# Binder edits against the MPN domain-containing protein from *Paenibacillus*

The binder covers a mostly helical patch of the target, edged by loops. The patch is largely nonpolar, with aromatic rings and one positively charged side chain among its features. The target is an MPN domain-containing protein, and the binder is a 71-residue minibinder. Every structure and every binding outcome below is computed; none is measured.

Target sequence: MNRLQIRIHRQAWSEMLGHCLEAMPREACGLLFGYLSAAGIPVALNYVPIANAAANPLHSFELHPQELVRALYAAGGKHELIGIVHSHPRSAPYPSDRDLATLWHTTPSHWIVSLRDPSLPAVKAFAFRKRQQEHSSLEAISYDIIME

Starting binder, the first reference: DEEIKEQLREIIKYFVEDFREDLKGKTDDQMVEIFGYYLRFMQGFDPDEVEEFKKYLDDDEMEEMRELLNQ

In silico complex, binder last:
Amino acid sequence: MNRLQIRIHRQAWSEMLGHCLEAMPREACGLLFGYLSAAGIPVALNYVPIANAAANPLHSFELHPQELVRALYAAGGKHELIGIVHSHPRSAPYPSDRDLATLWHTTPSHWIVSLRDPSLPAVKAFAFRKRQQEHSSLEAISYDIIME
Amino acid sequence: DEEIKEQLREIIKYFVEDFREDLKGKTDDQMVEIFGYYLRFMQGFDPDEVEEFKKYLDDDEMEEMRELLNQ
């Protein structure tokens, strides 16, 4: 099983945080697009904000279906989906039981931006690991913020 | 398999209802690409399952999709 690591461009990082802060007190969500390096390491180049279509956006997120599909189509053939992002305006950057029930097991990464302290956002990244003999499990992964 | 095609036809109805304006003016290949994203990200199928469903999109399913678009 390979150790997961991801790189994210500082511009995408800043746009992700800015979007999450602007949406407070609502949960924000969006997408990270990029490419796989020659070594197979995902690199997130840009962040695309997606409207939160959840019925209760203070406590949950749902990527707006049409915005999601349009963003994926626009990126197709050029960039890959690197991750799905959502924010926790009032809680730690760890998946809740609700998050675990709704997160996509096939996405390369999931990013949670905690704004419990808006002056010091805390960001964690996760991936589901598919195992032959077990259910998928959500595991923390490391990331580096790069300038490229 | 007829069970898979019946499931697919039901999914196609919801897909067209949700994405009618996005599908207008698209080629069949473009519609299949958009449908693949719908299957994977809105219906929750993994990539292998999506490719399997795409194999069952023959001329009949594509014609149904276009007929639904004209409603």

On the target's helices, the patch comprises P65, Q66, L68, V69, R70, L72 and Y73; its loops add L81, W104 and T106. The starting binder has no reliably predicted placement here, so its own contacts cannot be read. Each trial is compared with the reference, which changes only when a variant is predicted to bind better.

## 1. Trial 1: D18V

Predicted binding by the D18V variant resembles that of the reference. Position 18 is on the binder's helix 1, and the edit replaces a negative charge with a small nonpolar side chain. Neither version is placed reliably, so the contacts offer no explanation. The reference stays the starting binder.

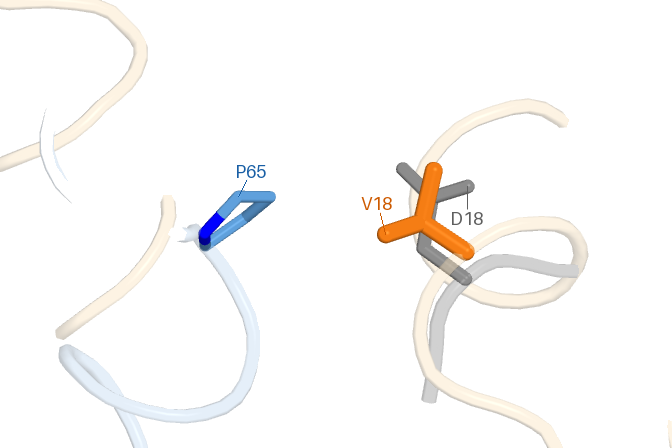
The D18V edit on the binder, with the old side chain in gray, the new one in orange and the target's P65 in blue. In every panel, a dashed line is a polar contact in that particular model; the discussion ignores those that don't recur across predictions.

## 2. Trial 2: F19L and Y37L

My read on F19L with Y37L, from the prediction: probably no real difference in affinity. These edits trade aromatic rings for leucine on helices 1 and 2. The modelled L19 lies against the target's Q66 and V69, and L37 against its L72 and Y73. The old contacts are unresolved, so nothing shows what the exchange gains or costs. The reference is unchanged.

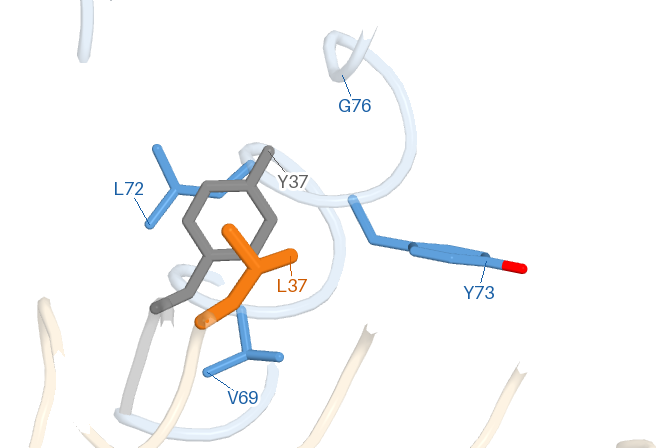
The Y37L edit beside the target's V69, L72, Y73 and G76.

## 3. Trial 3: I34M

Versus the reference, I34M is predicted to bind equally well. Position 34 is on the binder's helix 2. Methionine keeps the side chain nonpolar but makes it longer and more flexible. Neither residue has a dependable modelled contact, so the result says only that this exchange is tolerated. The starting binder remains the reference.

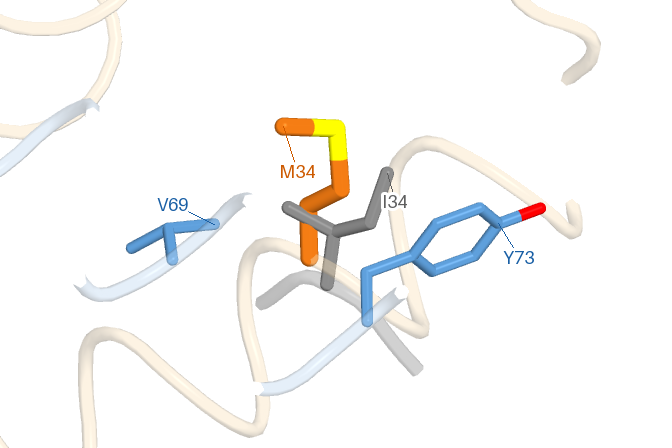
The I34M edit, with the target's V69 and Y73.

## 4. Trial 4: F19N and E33D

Swap in F19N and E33D, and the binder ends up weaker by prediction. N19 puts a polar group where helix 1 had an aromatic ring, while D33 keeps the charge of E33 on a shorter side chain. The loss of nonpolar surface at 19 may contribute, but no contacts are resolved before or after, and the two edits are not separated. Neither is carried forward.

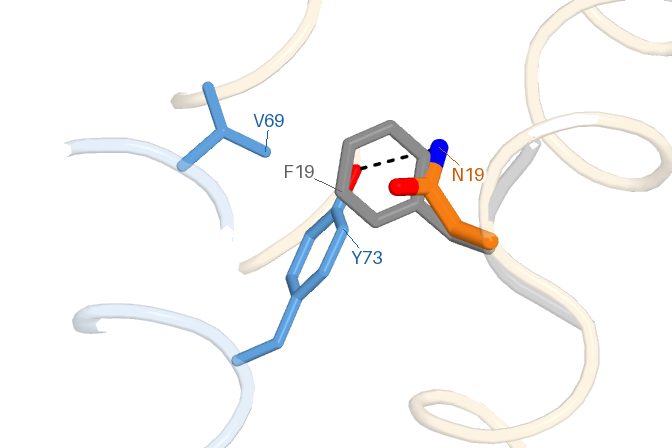
The F19N edit near the target's V69 and Y73, with the old binder laid onto the new pose.

## 5. Trial 5: P47S

The model estimates that P47S does not change binding. This edit, on the binder's helix 3, replaces a rigid nonpolar residue with a small polar one. No reliable contact with the target appears for either, so the interface gives no reason to prefer one. The reference stays as it was.

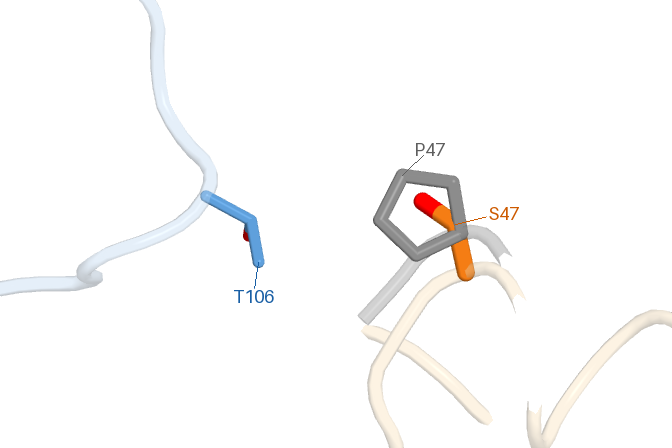
The P47S edit, with the target's T106.

## 6. Trial 6: F41Y

The modelled affinity flag for F41Y reads up. Position 41 is on the binder's helix 2. The edit keeps the aromatic ring and adds a hydroxyl, and Y41 now rests against the target's L68, L72 and W104. A ring with a polar edge plausibly suits this mix of leucines and tryptophan, though F41 has no resolved contacts for comparison. F41Y is carried forward, and its variant becomes the reference.

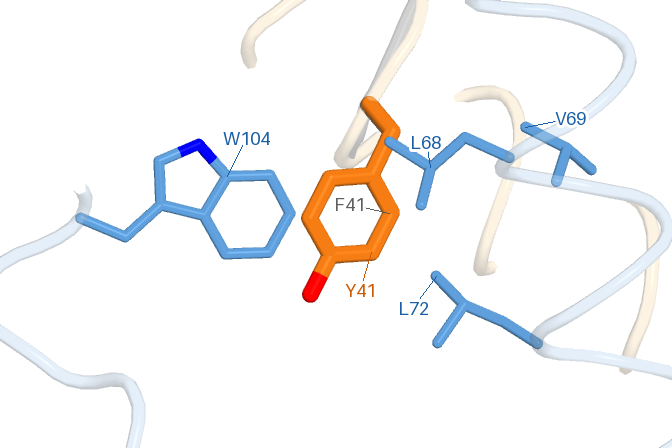
The F41Y edit among the target's L68, V69, L72 and W104, with the old binder laid onto the new pose.

## 7. Trial 7: D22E and Q30N

Predicted binding by the variant with D22E and Q30N trails that of the reference. In the reference, D22 on helix 1 forms a salt bridge with the target's R70, while Q30 on helix 2 has only a slight contact with Y73. Neither replacement has a reliable contact. E22 keeps the negative charge but is longer, so the change in reach may disturb the pairing; Q30N could also contribute. Both edits are dropped.

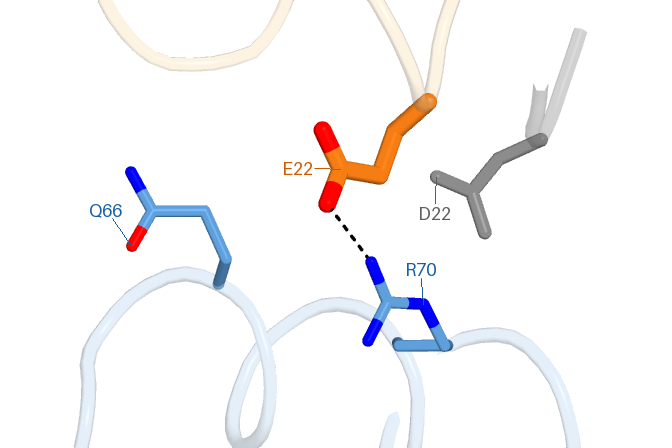
The D22E edit, with the target's Q66 and R70.

## 8. Trial 8: D18E, F19V and Y37E

My read on D18E, F19V and Y37E together: probably a large loss in affinity, as predicted. In the reference, D18 touches the target's Q66 and R70 lightly, F19 lies against Q66 and V69, and Y37 covers V69, L72 and Y73. All these contacts become unreliable. Placing a charge at 37, against a largely nonpolar surface, is a likely contributor, but the trial cannot apportion the loss. The reference is kept.

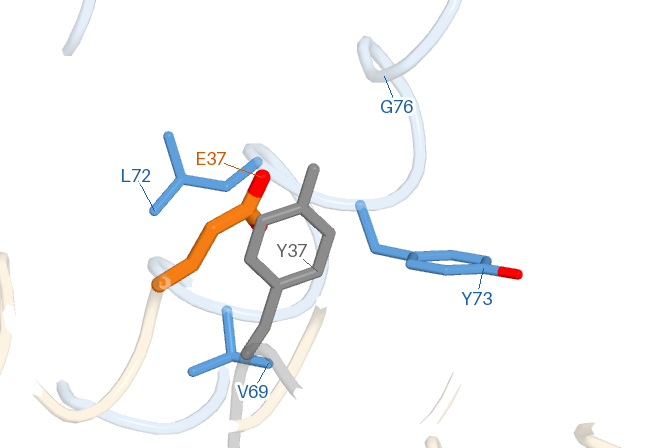
The Y37E edit beside the target's V69, L72, Y73 and G76.

## 9. Trial 9: D18Y, Q30V and I34W

Versus the reference, the variant with D18Y, Q30V and I34W is predicted to bind worse. D18 and Q30 make only light contacts in the reference, whereas I34 sits firmly against the target's Y73. None of the replacements has a dependable contact. The added bulk at 18 and 34 may be hard to accommodate, but the edits are not tested apart. None is carried forward.

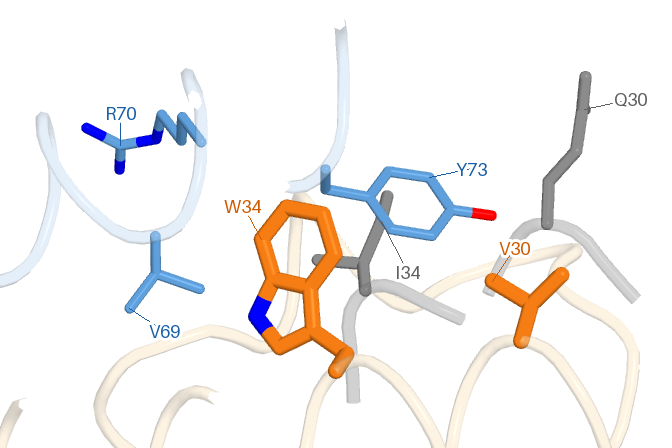
The I34W and Q30V edits, with the target's V69, R70 and Y73.

## 10. Trial 10: F19D

Swap in F19D, and the binder is predicted to end up weaker. This single edit isolates position 19. The reference's F19 covers the target's Q66 and V69; D19 has no reliable contact. The likely reason is that a small charged side chain cannot replace the nonpolar surface that F19 offers V69. F19 stays in the reference.

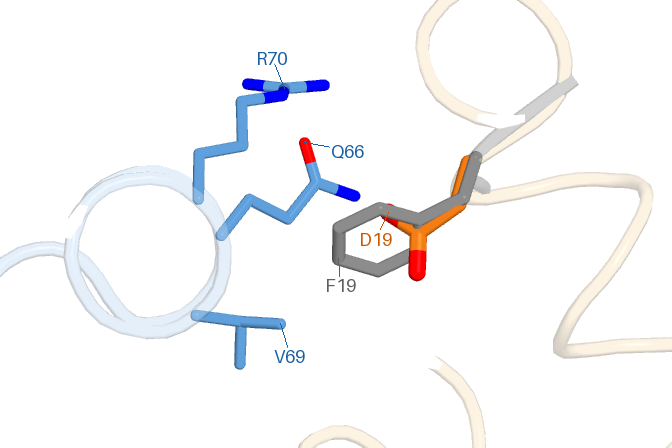
The F19D edit near the target's Q66, V69 and R70, with the variant laid onto the earlier design's pose.

## 11. Trial 11: E33W

The model estimates that E33W diminishes binding. On helix 2, the reference's E33 lies against the target's Y73, and that contact is no longer dependable with W33. Tryptophan is much larger and lacks the charge, so either difference could matter. An extra aromatic ring near a tyrosine is evidently not enough for a predicted gain. The edit is not kept.

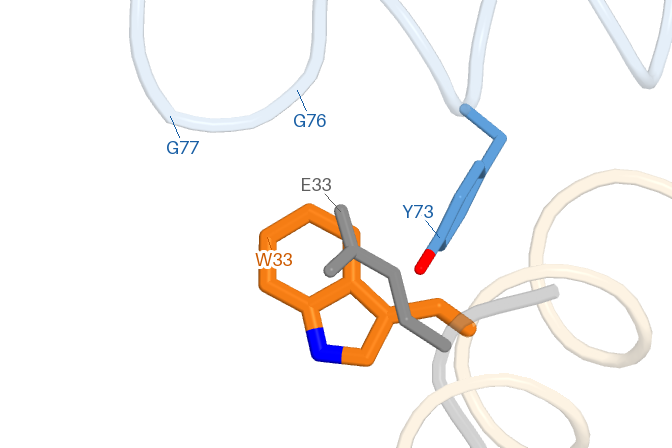
The E33W edit, with the target's Y73, G76 and G77.

## 12. Trial 12: Y37L

For Y37L alone, the computed affinity flag reads up. Both Y37 and L37 lie against the target's V69, L72 and Y73, so the improvement is not a matter of reaching new residues. Leucine's smaller, wholly nonpolar side chain may simply suit this surface better. The variant, carrying both F41Y and Y37L, becomes the reference.

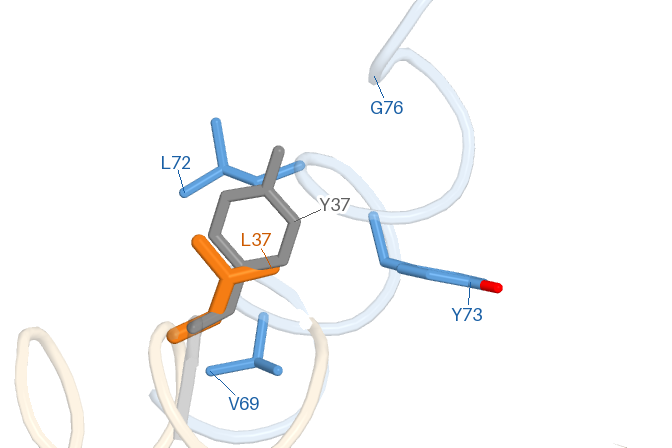
The Y37L edit among the target's V69, L72, Y73 and G76.

## 13. Trial 13: Y14E, K24E and M42V

Predicted binding by the variant with Y14E, K24E and M42V far surpasses that of the reference. Positions 14, on helix 1, and 24, in a loop, have no steady target contact before or after. On helix 2, M42 touches the target's P65, Q66 and V69, while V42 keeps only P65. Elsewhere, the binder's F19 gains P65 and Y41 gains L81. These shifts do not clearly explain so large a gain, and no single edit can claim it. All three are carried forward.

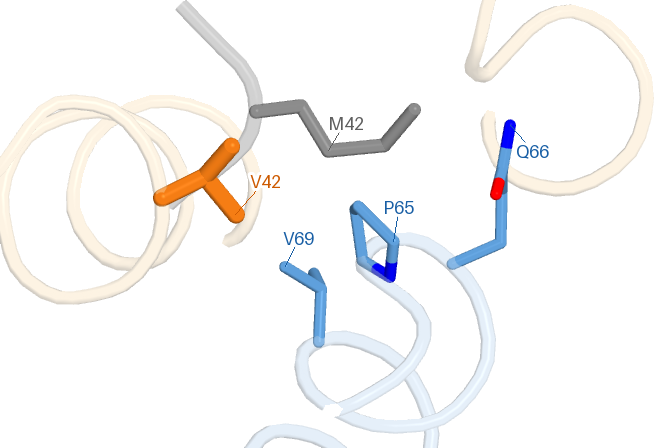
The M42V edit, with the target's P65, Q66 and V69.

## 14. Trial 14: F19I, E21R and L37R

My read on F19I, E21R and L37R, again from the prediction: probably a large loss in affinity. The reference's F19 covers the target's P65, Q66 and V69, and L37 covers L72 and Y73; E21 has no steady contact. The replacements are not reliably placed. A positive charge at 37 in place of leucine is a plausible cause, though the edits remain unseparated. The reference is unchanged.

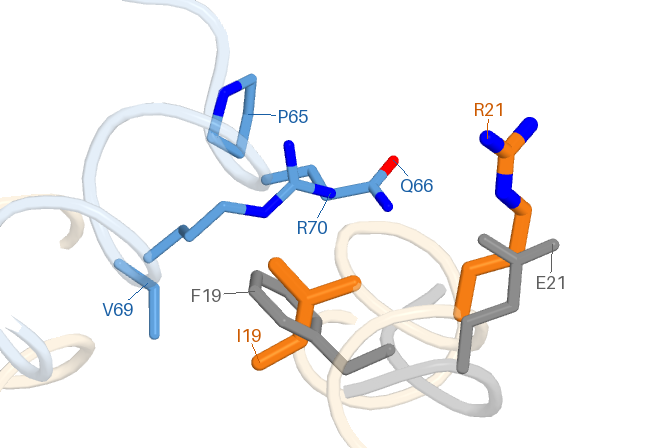
The F19I and E21R edits near the target's P65, Q66, V69 and R70.

## 15. Trial 15: D18V and F19M

Versus the reference, the variant with D18V and F19M is predicted to bind better. D18 makes a hydrogen bond to the target's Q66 through its backbone; V18 instead lies against P65 and Q66. M19 keeps F19's contacts with Q66 and V69 but loses P65, while the binder's Y38 gains V69. More nonpolar contact from V18 may help, but the pair shares the credit. Both edits enter the new reference.

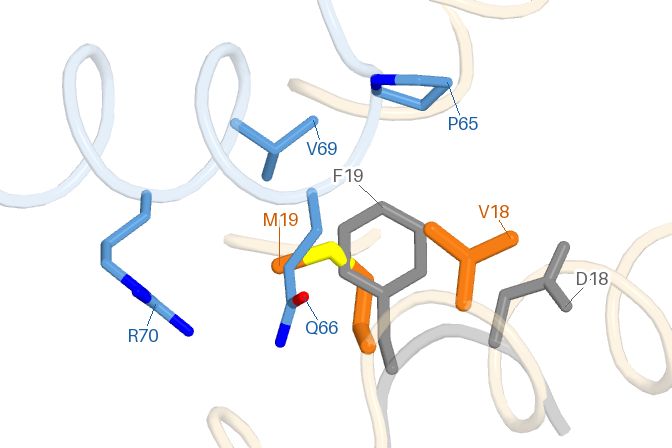
The F19M and D18V edits, with the target's P65, Q66, V69 and R70.

## 16. Trial 16: Q30R

Swap in Q30R, and the binder is predicted to bind just like the reference. Q30 has a slight contact with the target's Y73, and R30 makes a fuller one. The longer side chain probably reaches more of the tyrosine, yet that brings no predicted benefit. Q30 stays.

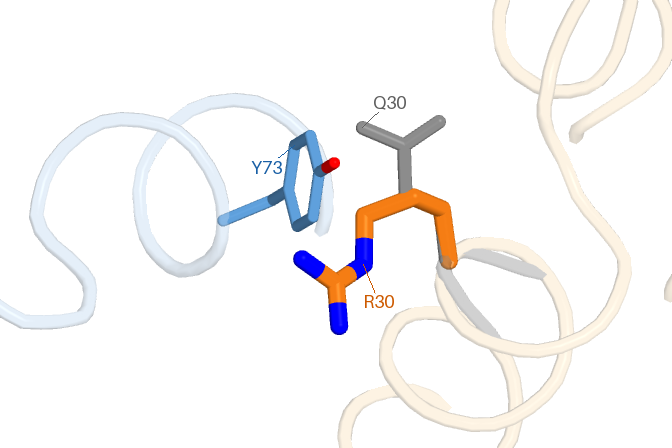
The Q30R edit beside the target's Y73.

## 17. Trial 17: Q7E

The model estimates that Q7E does not change binding. Position 7, on helix 1, has no steady contact with the target in either form. Adding a negative charge there leaves the interface without an obvious reason to change. The reference remains the variant from trial 15.

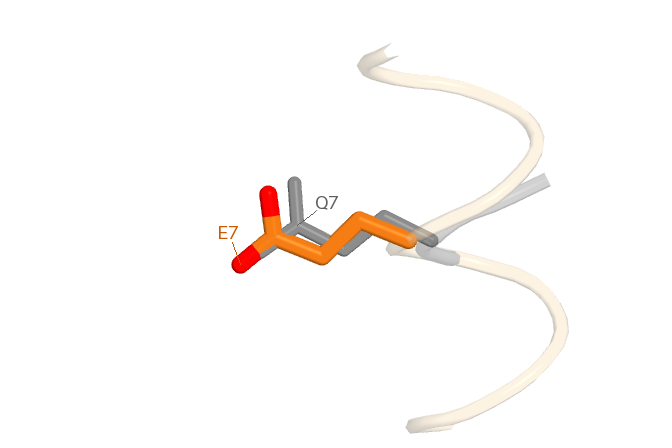
The Q7E edit, with no target residue close enough to be drawn.

## The best design and what this target wants

The best design overall is the trial 15 variant, predicted to bind far better than the starting binder. It carries Y14E, D18V, F19M, K24E, Y37L, F41Y and M42V, and its interface is confidently modelled.

Best binder: DEEIKEQLREIIKEFVEVMREDLEGKTDDQMVEIFGLYLRYVQGFDPDEVEEFKKYLDDDEMEEMRELLNQ

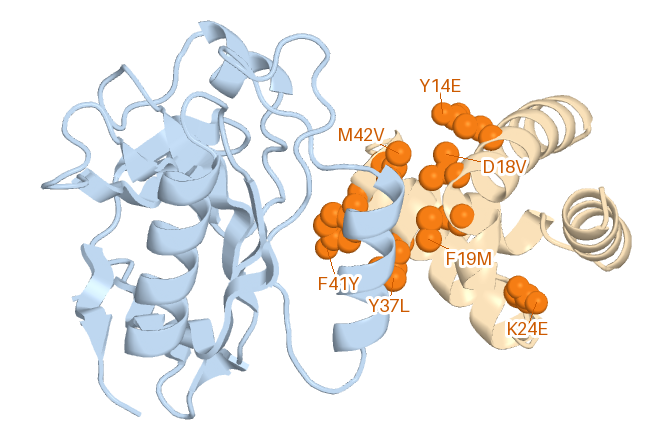
The whole final complex, with the target in pale blue, the binder in pale orange and the side chains that differ from the start as orange spheres.

The predictions favor a nonpolar face on the binder's helices 1 and 2. Position 37 wants leucine against the target's L72 and Y73; Y37L helps alone, while charged replacements appear only in variants with large losses. Position 41 favors tyrosine over phenylalanine, and in the best design Y41 meets L68, L72 and L81.

Position 19 needs a nonpolar side chain for Q66 and V69. Aspartate alone weakens predicted binding, and methionine belongs to an improved pair. Valine and isoleucine occur only in losing combinations, so their own effects are unknown. V18 and V42 both meet P65, but each arrived with other edits, and D18V alone made no difference in the starting binder.

Around this face, charge has a narrower role. D22 pairs with the target's R70 and hydrogen-bonds to Q66, making aspartate the sensible choice, although D22E was tested only alongside Q30N. E33 and I34 both meet Y73: keep E33 rather than tryptophan, and treat a bulky residue at 34 with caution. Position 30 tolerates arginine without a predicted gain. What to avoid most is a charge at 19 or 37, where the target offers mainly nonpolar surface.